The target is a cupin domain-containing protein from Nocardioides.

Target sequence: MSAKEDGRVDLTRVAAELVGDLGNHASGRTARTIVHGSGLRTVVMALDTGRELADHKAPGPAVLQVLRGELELRWEGEVAVLREGELIPIPDAIHAVHAQTRCAFMLSVALPSA

Starting nanobody, numbered sequentially along the chain: EVQLVESGGGLVQPGGSLRLSCAASDYTFDRYLMGWYRQAPGKGREFVAAISFLGFPEYADSVKGRFTISRDNSKNTVYLQMNSLRAEDTAVYYCAAIREDSDEPDYWGQGTQVTVSS

Folding the sequences together gives this model.
Amino acid sequence: MSAKEDGRVDLTRVAAELVGDLGNHASGRTARTIVHGSGLRTVVMALDTGRELADHKAPGPAVLQVLRGELELRWEGEVAVLREGELIPIPDAIHAVHAQTRCAFMLSVALPSA
Amino acid sequence: EVQLVESGGGLVQPGGSLRLSCAASDYTFDRYLMGWYRQAPGKGREFVAAISFLGFPEYADSVKGRFTISRDNSKNTVYLQMNSLRAEDTAVYYCAAIREDSDEPDYWGQGTQVTVSS
């Protein structure tokens, strides 16, 4: 997958490609870094149904945008169910992501050193 | 050249703990998960745990709740805290770097022996 010359990325196409490639990944997960900046990192990730990103804390301020399918963001006893087109600021807390369907989502994280 | 160097292995009694470290040299693995595989005598290498650059961990079912993986990106180092060790955890533990779009490691360390024995 190549980006356009001006750095533009077709997120709908990336999401479809990663979801379509899940059958080639025994882990049930694949990812592609979209923005590789010194102060901002953006990654699109795809998860097969039932897979999770286990409890962790983001290294900086972050948002999660669902590009395809449905997932849960879980933190401190709370659950947010998110579907295609929805965005949530990731809480400054330990959290986990659970795929309710085959899904793709974008994580944008501000990094502390640039 | 790129090297992954493990440390922290040793002999420990059942129920004990060990902390493994793996430092990467000459490369920043910011598009890689870093993690651990293990190989017991006569068996293949099996996945133990990995953690992405952004801090998302994955664990094999056999170690969930007992092992914790963490990563210090400023030191290019990954750690595996192993608690409640059992005899079946005895193996050579290999540090690995796995590209974000792959299931198979691109880079391996030389391994460190963990032995859980009375």
């Amino acid at each position: 997958m190549s980006a356009k010359e001006d750095g533009r990325v077709d997120l709908t196409r990336v999401a479809a490609e990663l979801v379509g490639d899940l059958g080639n990944h025994a882990s049930g997960r694949t990812a592609r870094t979209i923005v590789h900046g010194s102060g901002l990192r953006t990654v699109v990730m795809a998860l097969d149904t039932g897979r999770e990103l286990a409890d962790h804390k983001a290294p900086g301020p972050a948002v999660l945008q669902v590009l395809r399918g449905e997932l849960e963001l879980r933190w401190e006893g709370e659950v947010a169910v998110l579907r295609e087109g929805e965005l949530i600021p990731i809480p400054d807390a330990i959290h986990a992501v659970h795929a309710q369907t085959r899904c793709a989502f974008m994580l944008s994280v501000a990094l502390p050193s640039a | 050249e790129v090297q992954l160097v493990e440390s922290g292995g040793g002999l420990v009694q059942p129920g004990g703990s060990l902390r493994l470290s793996c430092a990467a040299s000459d490369y920043t693995f910011d598009r890689y998960l870093m993690g651990w595989y293990r190989q017991a005598p006569g068996k293949g290498r099996e996945f133990v745990a990995a953690i992405s650059f952004l801090g998302f961990p994955e664990y094999a079912d056999s170690v969930k709740g007992r092992f914790t993986i963490s990563r210090d990106n400023s030191k290019n180092t990954v750690y595996l805290q192993m608690n409640s060790l059992r005899a079946e955890d005895t193996a050579v533990y290999y540090c690995a770097a796995i590209r974000e779009d792959s299931d198979e490691p691109d880079y391996w360390g030389q391994g460190t022996q963990v032995t859980v024995s009375s």

All structures and outcomes here are computed, with a model's assessment of the interface standing in for any experiment.

## Candidate 1

How does the starting nanobody respond to L to W at position 33 in CDR1, together with E to T at position 100 in CDR3?

Prediction: The modelled interface deteriorates sharply. L33 lies against target R29, while E100 hydrogen-bonds to target R29, A31 and T33. The variant cannot be placed reliably. Tryptophan may be too bulky or threonine too short, but the pair cannot be separated.

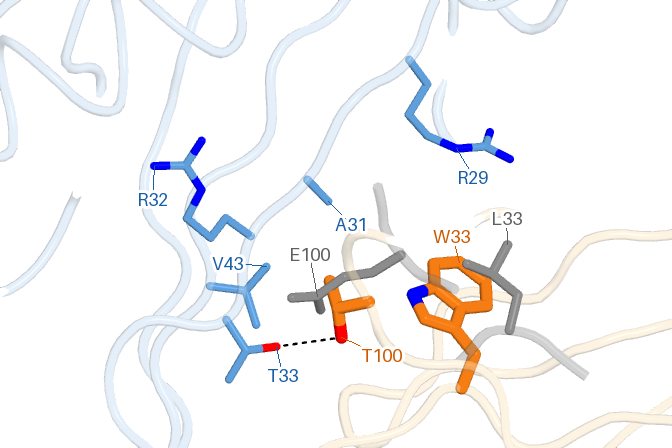
L to W at position 33 and E to T at position 100 near target R29, A31 and T33, with old side chains gray, new ones orange and target residues blue. Only one of the repeated predictions is pictured each time, with dashes for its possible hydrogen bonds; some don't hold up in repeat predictions, and the text doesn't count them.

## Candidate 2

What follows from G to S at position 55 in CDR2?

Prediction: This mutation is computed to be unfavorable. G55 only grazes target H56, and serine merely brushes H56 and K57. Binder F53 gains target L111, but the backbone bond from binder E100 to target A31 disappears, as does the bond from binder D103 to the S27 side chain. The binder may shift without a compensating local gain.

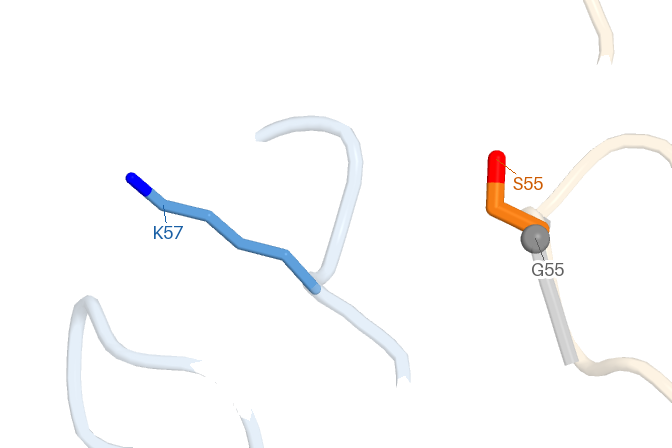
G to S at position 55, beside target K57.

## Candidate 3

Consider D to S at position 30 in CDR1 with S to D at position 102 in CDR3. How does the pair fare?

Prediction: It is inferior by the score, and its placement is uncertain. D30 forms a salt bridge with target R41 and a hydrogen bond with target H36, whereas S102 scarcely reaches the target. Neutral serine cannot form that salt bridge, a plausible cause, though the new aspartate may also contribute.

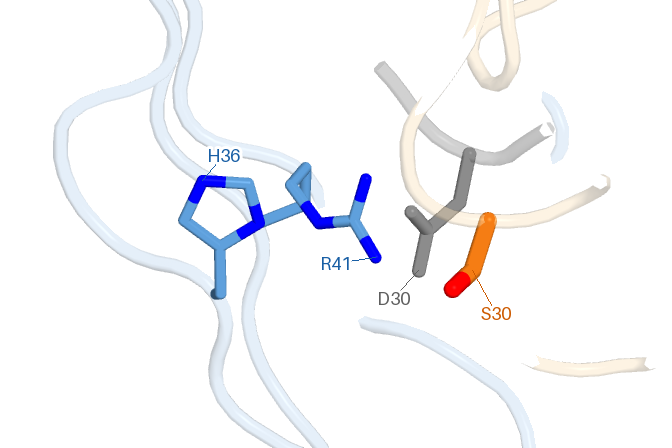
D to S at position 30, with target H36 and R41.

## Candidate 4

What is the effect of D to Y at position 103 in CDR3?

Prediction: The modelled interaction gets much weaker. D103 hydrogen-bonds to the target's H25 and S27 side chains and to the backbone of A26 and S27. Tyrosine yields no dependable arrangement, suggesting that this loop suits a compact carboxylate far better than a large ring.

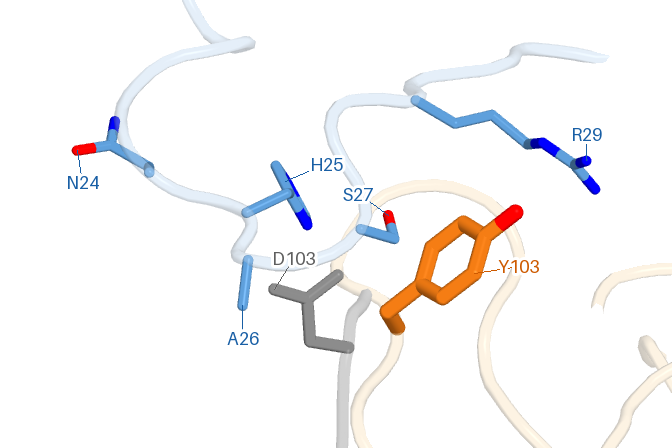
D to Y at position 103, by the target loop containing H25, A26 and S27.

## Candidate 5

How does CDR3 take D to E at position 101 plus S to L at position 102?

Prediction: The modelled interface deteriorates. Both original residues sit at the fringe, near target H25. E101 stays marginal, and L102 finds no lasting partner for its hydrophobic side chain. Binder F53 gains target L111, but binder E100 loses its backbone bond to target A31, so the cost may be a disturbed loop.

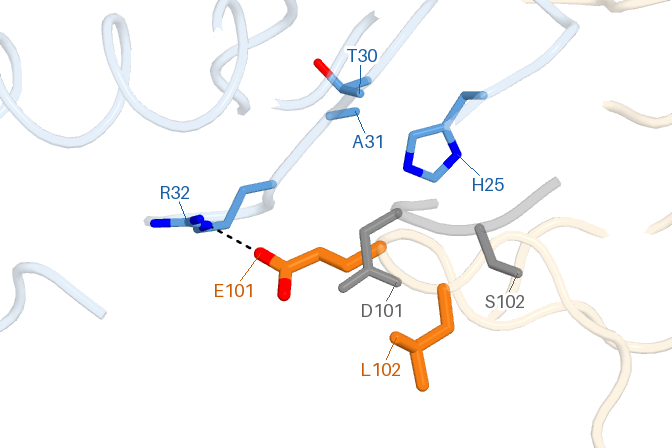
D to E at position 101 and S to L at position 102, near target H25, T30 and A31.

## Candidate 6

Where does F to M at position 53 in CDR2 leave the design?

Prediction: It ends up far inferior by the score. F53 rests against target R41, and with methionine the model settles on no trustworthy complex. A flat aromatic ring may support arginine in a way that a flexible chain cannot.

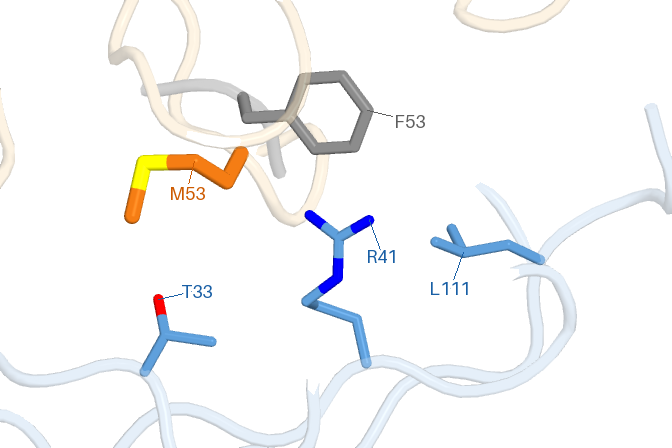
F to M at position 53, among target T33, R41 and L111.

## Candidate 7

What happens with E to F at position 58 in CDR2?

Prediction: The modelled interface improves, and this becomes the current lead. E58 forms a salt bridge with target R29. Phenylalanine gives that up but still lies against R29 and also reaches target M45 and L53. Covering these hydrophobic side chains appears to outweigh both the charge pair and the packing that binder L33 loses with R29.

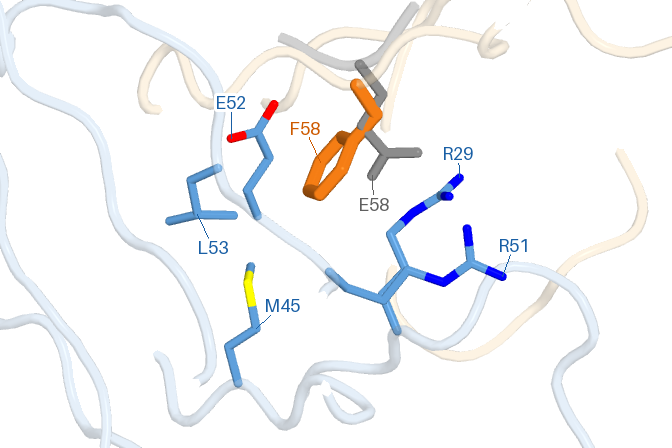
E to F at position 58, with target R29, M45 and L53.

## Candidate 8

The current lead now carries F58. What does E to G at position 100 in CDR3 do to it?

Prediction: The mutation is computed to be highly unfavorable, leaving the binding mode unresolved. E100 lies along target A31, R32 and T33, bonding to the A31 backbone and to T33. Glycine removes the side chain and loosens the backbone, and either could undo this attachment.

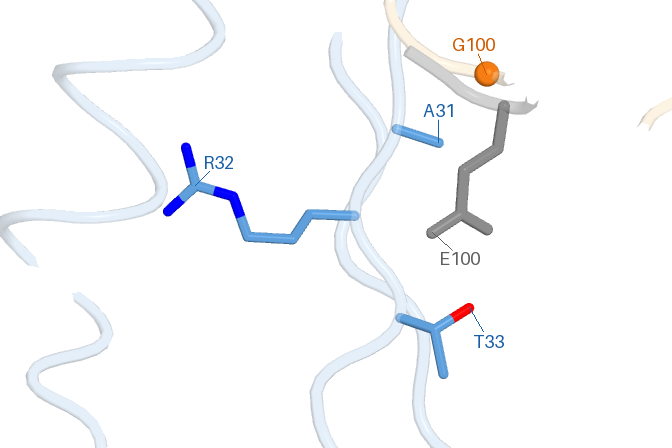
E to G at position 100, overlaid on the earlier design's pose beside target A31, R32 and T33.

## Candidate 9

What comes of L to E at position 33 in CDR1 combined with F to E at position 58 in CDR2?

Prediction: The modelled interaction gets much weaker. L33 only skims target R29, and E33 makes no persistent contact. E58 gives up the ring's packing with target R29, M45 and L53 without recovering its original salt bridge. That reversal of candidate 7 probably explains part of the drop, and the charge at 33 may add to it.

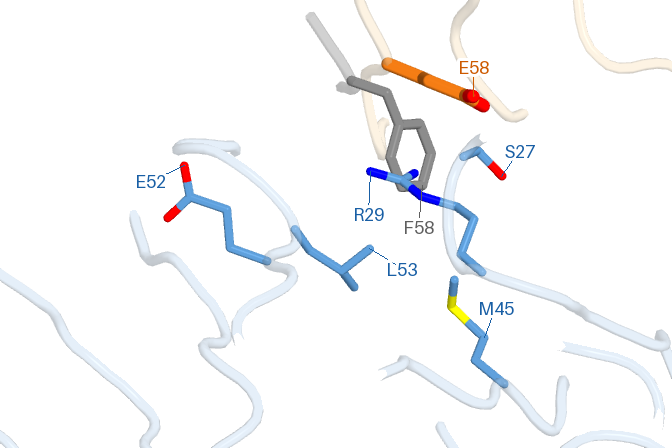
F to E at position 58, near target S27, R29, M45 and L53.

## Candidate 10

How do F to L at position 56 and P to L at position 57 play out in CDR2?

Prediction: Together they are inferior by the score. L56 meets the same target residues as F56: M45, L53, H56 and L107. L57 keeps proline's backbone bond to target A54 but no longer nestles against that residue, and binder F58 loses target M45. The patch may be filled less snugly, though neither mutation can be singled out.

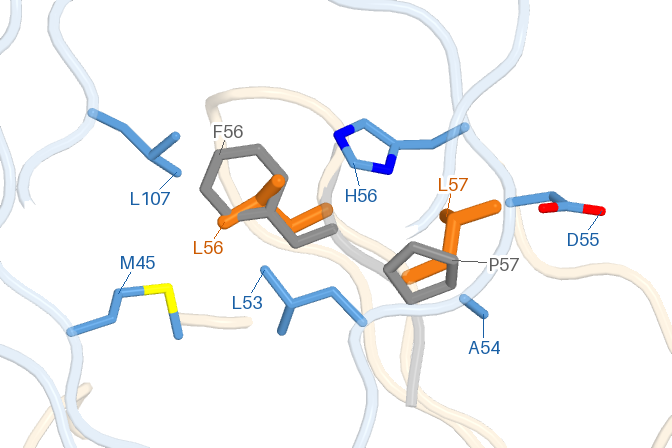
F to L at position 56 and P to L at position 57, with target M45, L53, A54, H56 and L107.

## Candidate 11

Take G to N at position 55 and F to Y at position 56, both in CDR2. What is the result?

Prediction: The modelled interaction gets stronger, making this the current lead. Where glycine hardly meets the target, N55 hydrogen-bonds to the backbone of target K57, a reach that serine does not achieve. Y56 retains the ring's contacts with target L53, H56 and L107 but lets go of M45. The new bond is a plausible benefit, although the gain belongs to the pair.

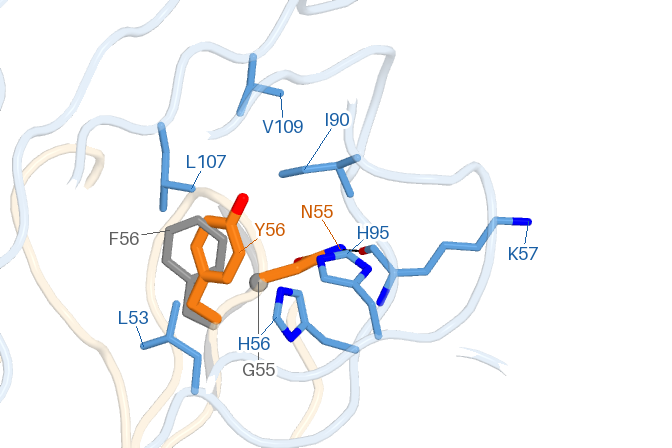
G to N at position 55 and F to Y at position 56, near target L53, H56, K57 and L107.

## Candidate 12

With N55, Y56 and F58 in place, what is expected from Y to F at position 56 in CDR2 and E to M at position 100 in CDR3?

Prediction: The modelled interface deteriorates severely. F56 regains target M45. M100 touches target A31 and V43 but loses glutamate's hydrogen bonds to A31 and T33. Given candidate 8, losing E100 is the likelier cause, though removing the tyrosine hydroxyl is not tested alone.

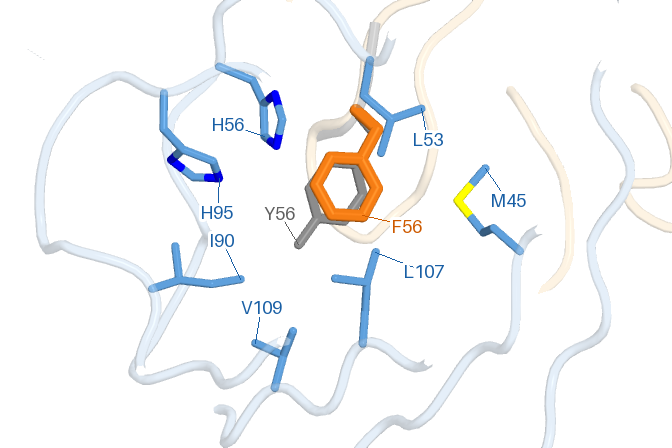
Y to F at position 56, surrounded by target M45, L53, H56 and L107.

## Candidate 13

How does F to L at position 53 in CDR2 compare with the current lead?

Prediction: It is far inferior by the score. Leucine makes only glancing contact with target R41, where phenylalanine sits firmly. Binder D30 also loses its packing with R41, and binder D103 loses bonds to target H25 and the S27 backbone. As with methionine, hydrophobicity alone seems a poor substitute for the ring.

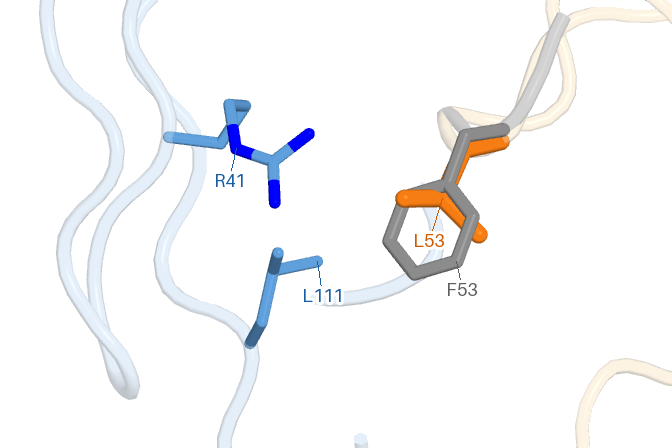
F to L at position 53, with target R41 and L111.

## Candidate 14

What do L to K at position 33 in CDR1 and P to R at position 57 in CDR2 bring about?

Prediction: The pair is computed to be very unfavorable, with no credible docking. L33 sits at the edge of target R29, and P57 fits against target A54 and H56. Lysine might repel R29, and arginine might be too long and polar for its site, but their shares are unknown.

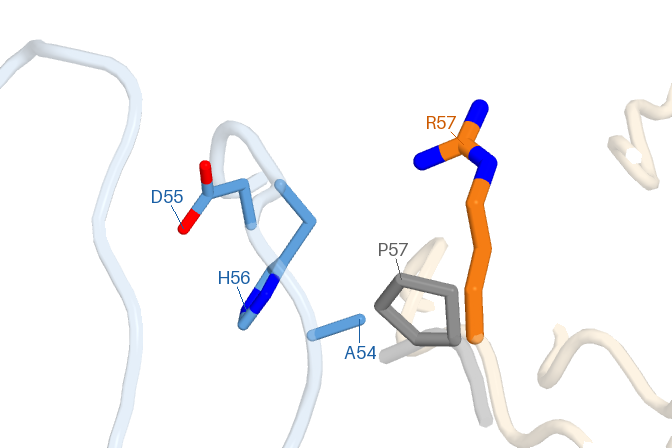
P to R at position 57, beside target A54, D55 and H56.

## Candidate 15

What is the outcome of L to W at position 54 in CDR2?

Prediction: The modelled interaction gets far weaker. L54 contacts target R41 and V109, and tryptophan extends this to T42, V43, L107 and S108. However, binder P57 loses its backbone bond to target A54, and binder Y59 also leaves A54. The bulky ring may lever the rest of CDR2 out of place despite touching more of the target.

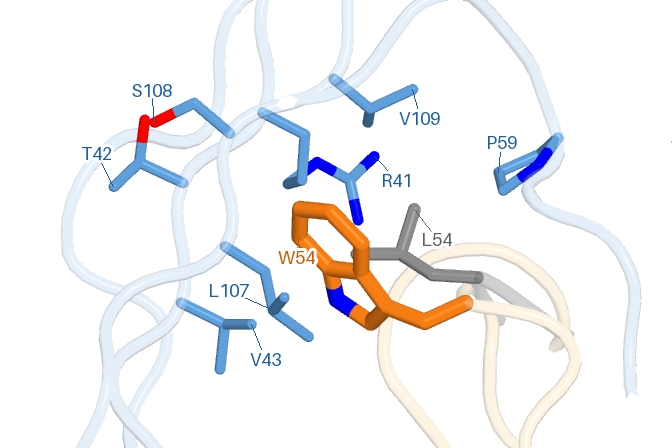
L to W at position 54, among target R41, V43, L107 and V109.

## Candidate 16

How does the design respond to Y to F at position 59 in CDR2?

Prediction: The modelled interface deteriorates. Both rings lie against target A54, so the contacts do not explain the cost of removing the hydroxyl.

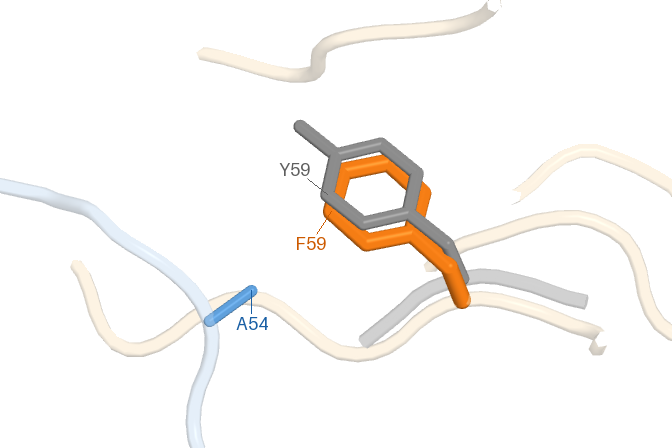
Y to F at position 59, next to target A54.

## Candidate 17

What does P to I at position 57 in CDR2 produce?

Prediction: The variant is superior by the score and becomes the current lead. Like proline, isoleucine forms a backbone bond with target A54 and fits against A54 and H56. Binder N55 gains target P59, while binder D30 and R31 shed some packing. A branched side chain that favors extended backbone may seat CDR2 better, though the local contacts alone show no advantage.

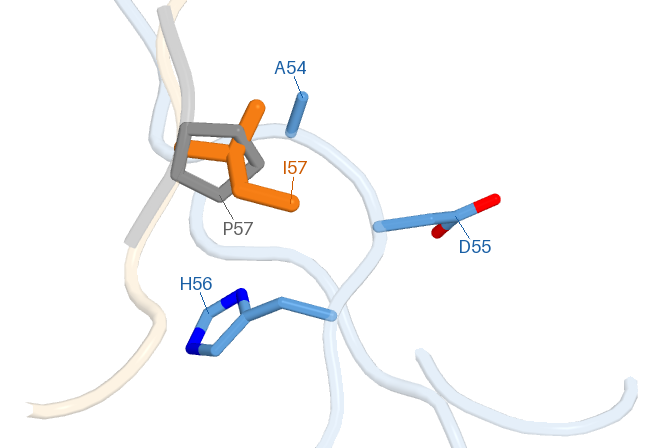
P to I at position 57, with target A54, D55 and H56.

## Candidate 18

What happens when the current lead, now including I57, receives D to Y at position 101 in CDR3?

Prediction: The mutation is computed to be strongly unfavorable, and the binder's position becomes uncertain. D101 only brushes target H25, T30 and A31, so its contacts explain little. It may help shape the loop between E100 and D103, or tyrosine may simply crowd the site.

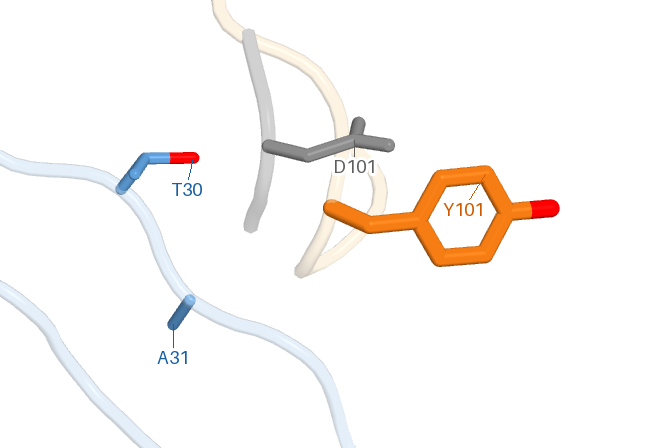
D to Y at position 101, superimposed on the earlier design's pose near target T30 and A31.

## The resulting design

The best design is candidate 17: EVQLVESGGGLVQPGGSLRLSCAASDYTFDRYLMGWYRQAPGKGREFVAAISFLNYIFYADSVKGRFTISRDNSKNTVYLQMNSLRAEDTAVYYCAAIREDSDEPDYWGQGTQVTVSS

It carries G to N at position 55, F to Y at position 56, P to I at position 57 and E to F at position 58. Its interface is confidently modelled and far superior to the start by the score. In this model, Y56 also reaches target M45, and framework K64 forms a salt bridge with target E52.

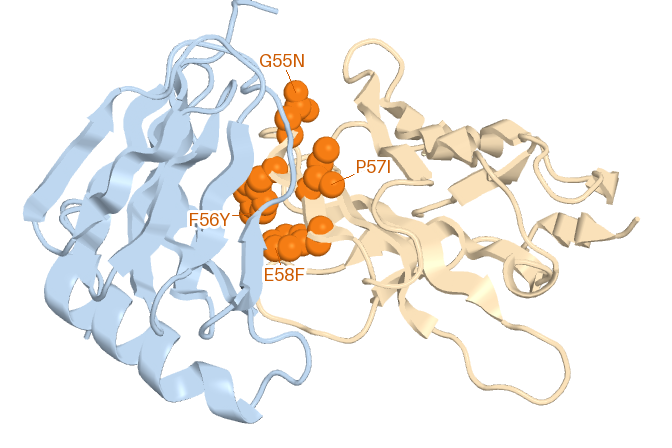
The whole final complex, with the target pale blue, the binder pale orange and side chains that differ from the start as orange spheres.

## What this target wants

The predictions favor a closely fitted, largely hydrophobic CDR2. Binder positions 56 and 58 suit aromatic rings over target M45 and L53, and position 53 suits phenylalanine against target R41. Leucine fits at 54, isoleucine at 57 beside target A54, and tyrosine at 59. N55, favored together with Y56, bonds to the target's K57 backbone.

On either side, the models favor keeping the binder's acidic anchors: D30 at target H36 and R41, E100 along target A31 to T33, and D103 at the H25 to S27 loop. The evidence for D30 comes only from a paired mutation.

The predictions disfavor large rings at binder positions 54, 101 and 103, methionine or leucine at 53, and serine at 55. Replacing L33 also fares badly, though always alongside another mutation. Added contact appears useful only when it leaves the backbone bonds to target A31 and A54 intact.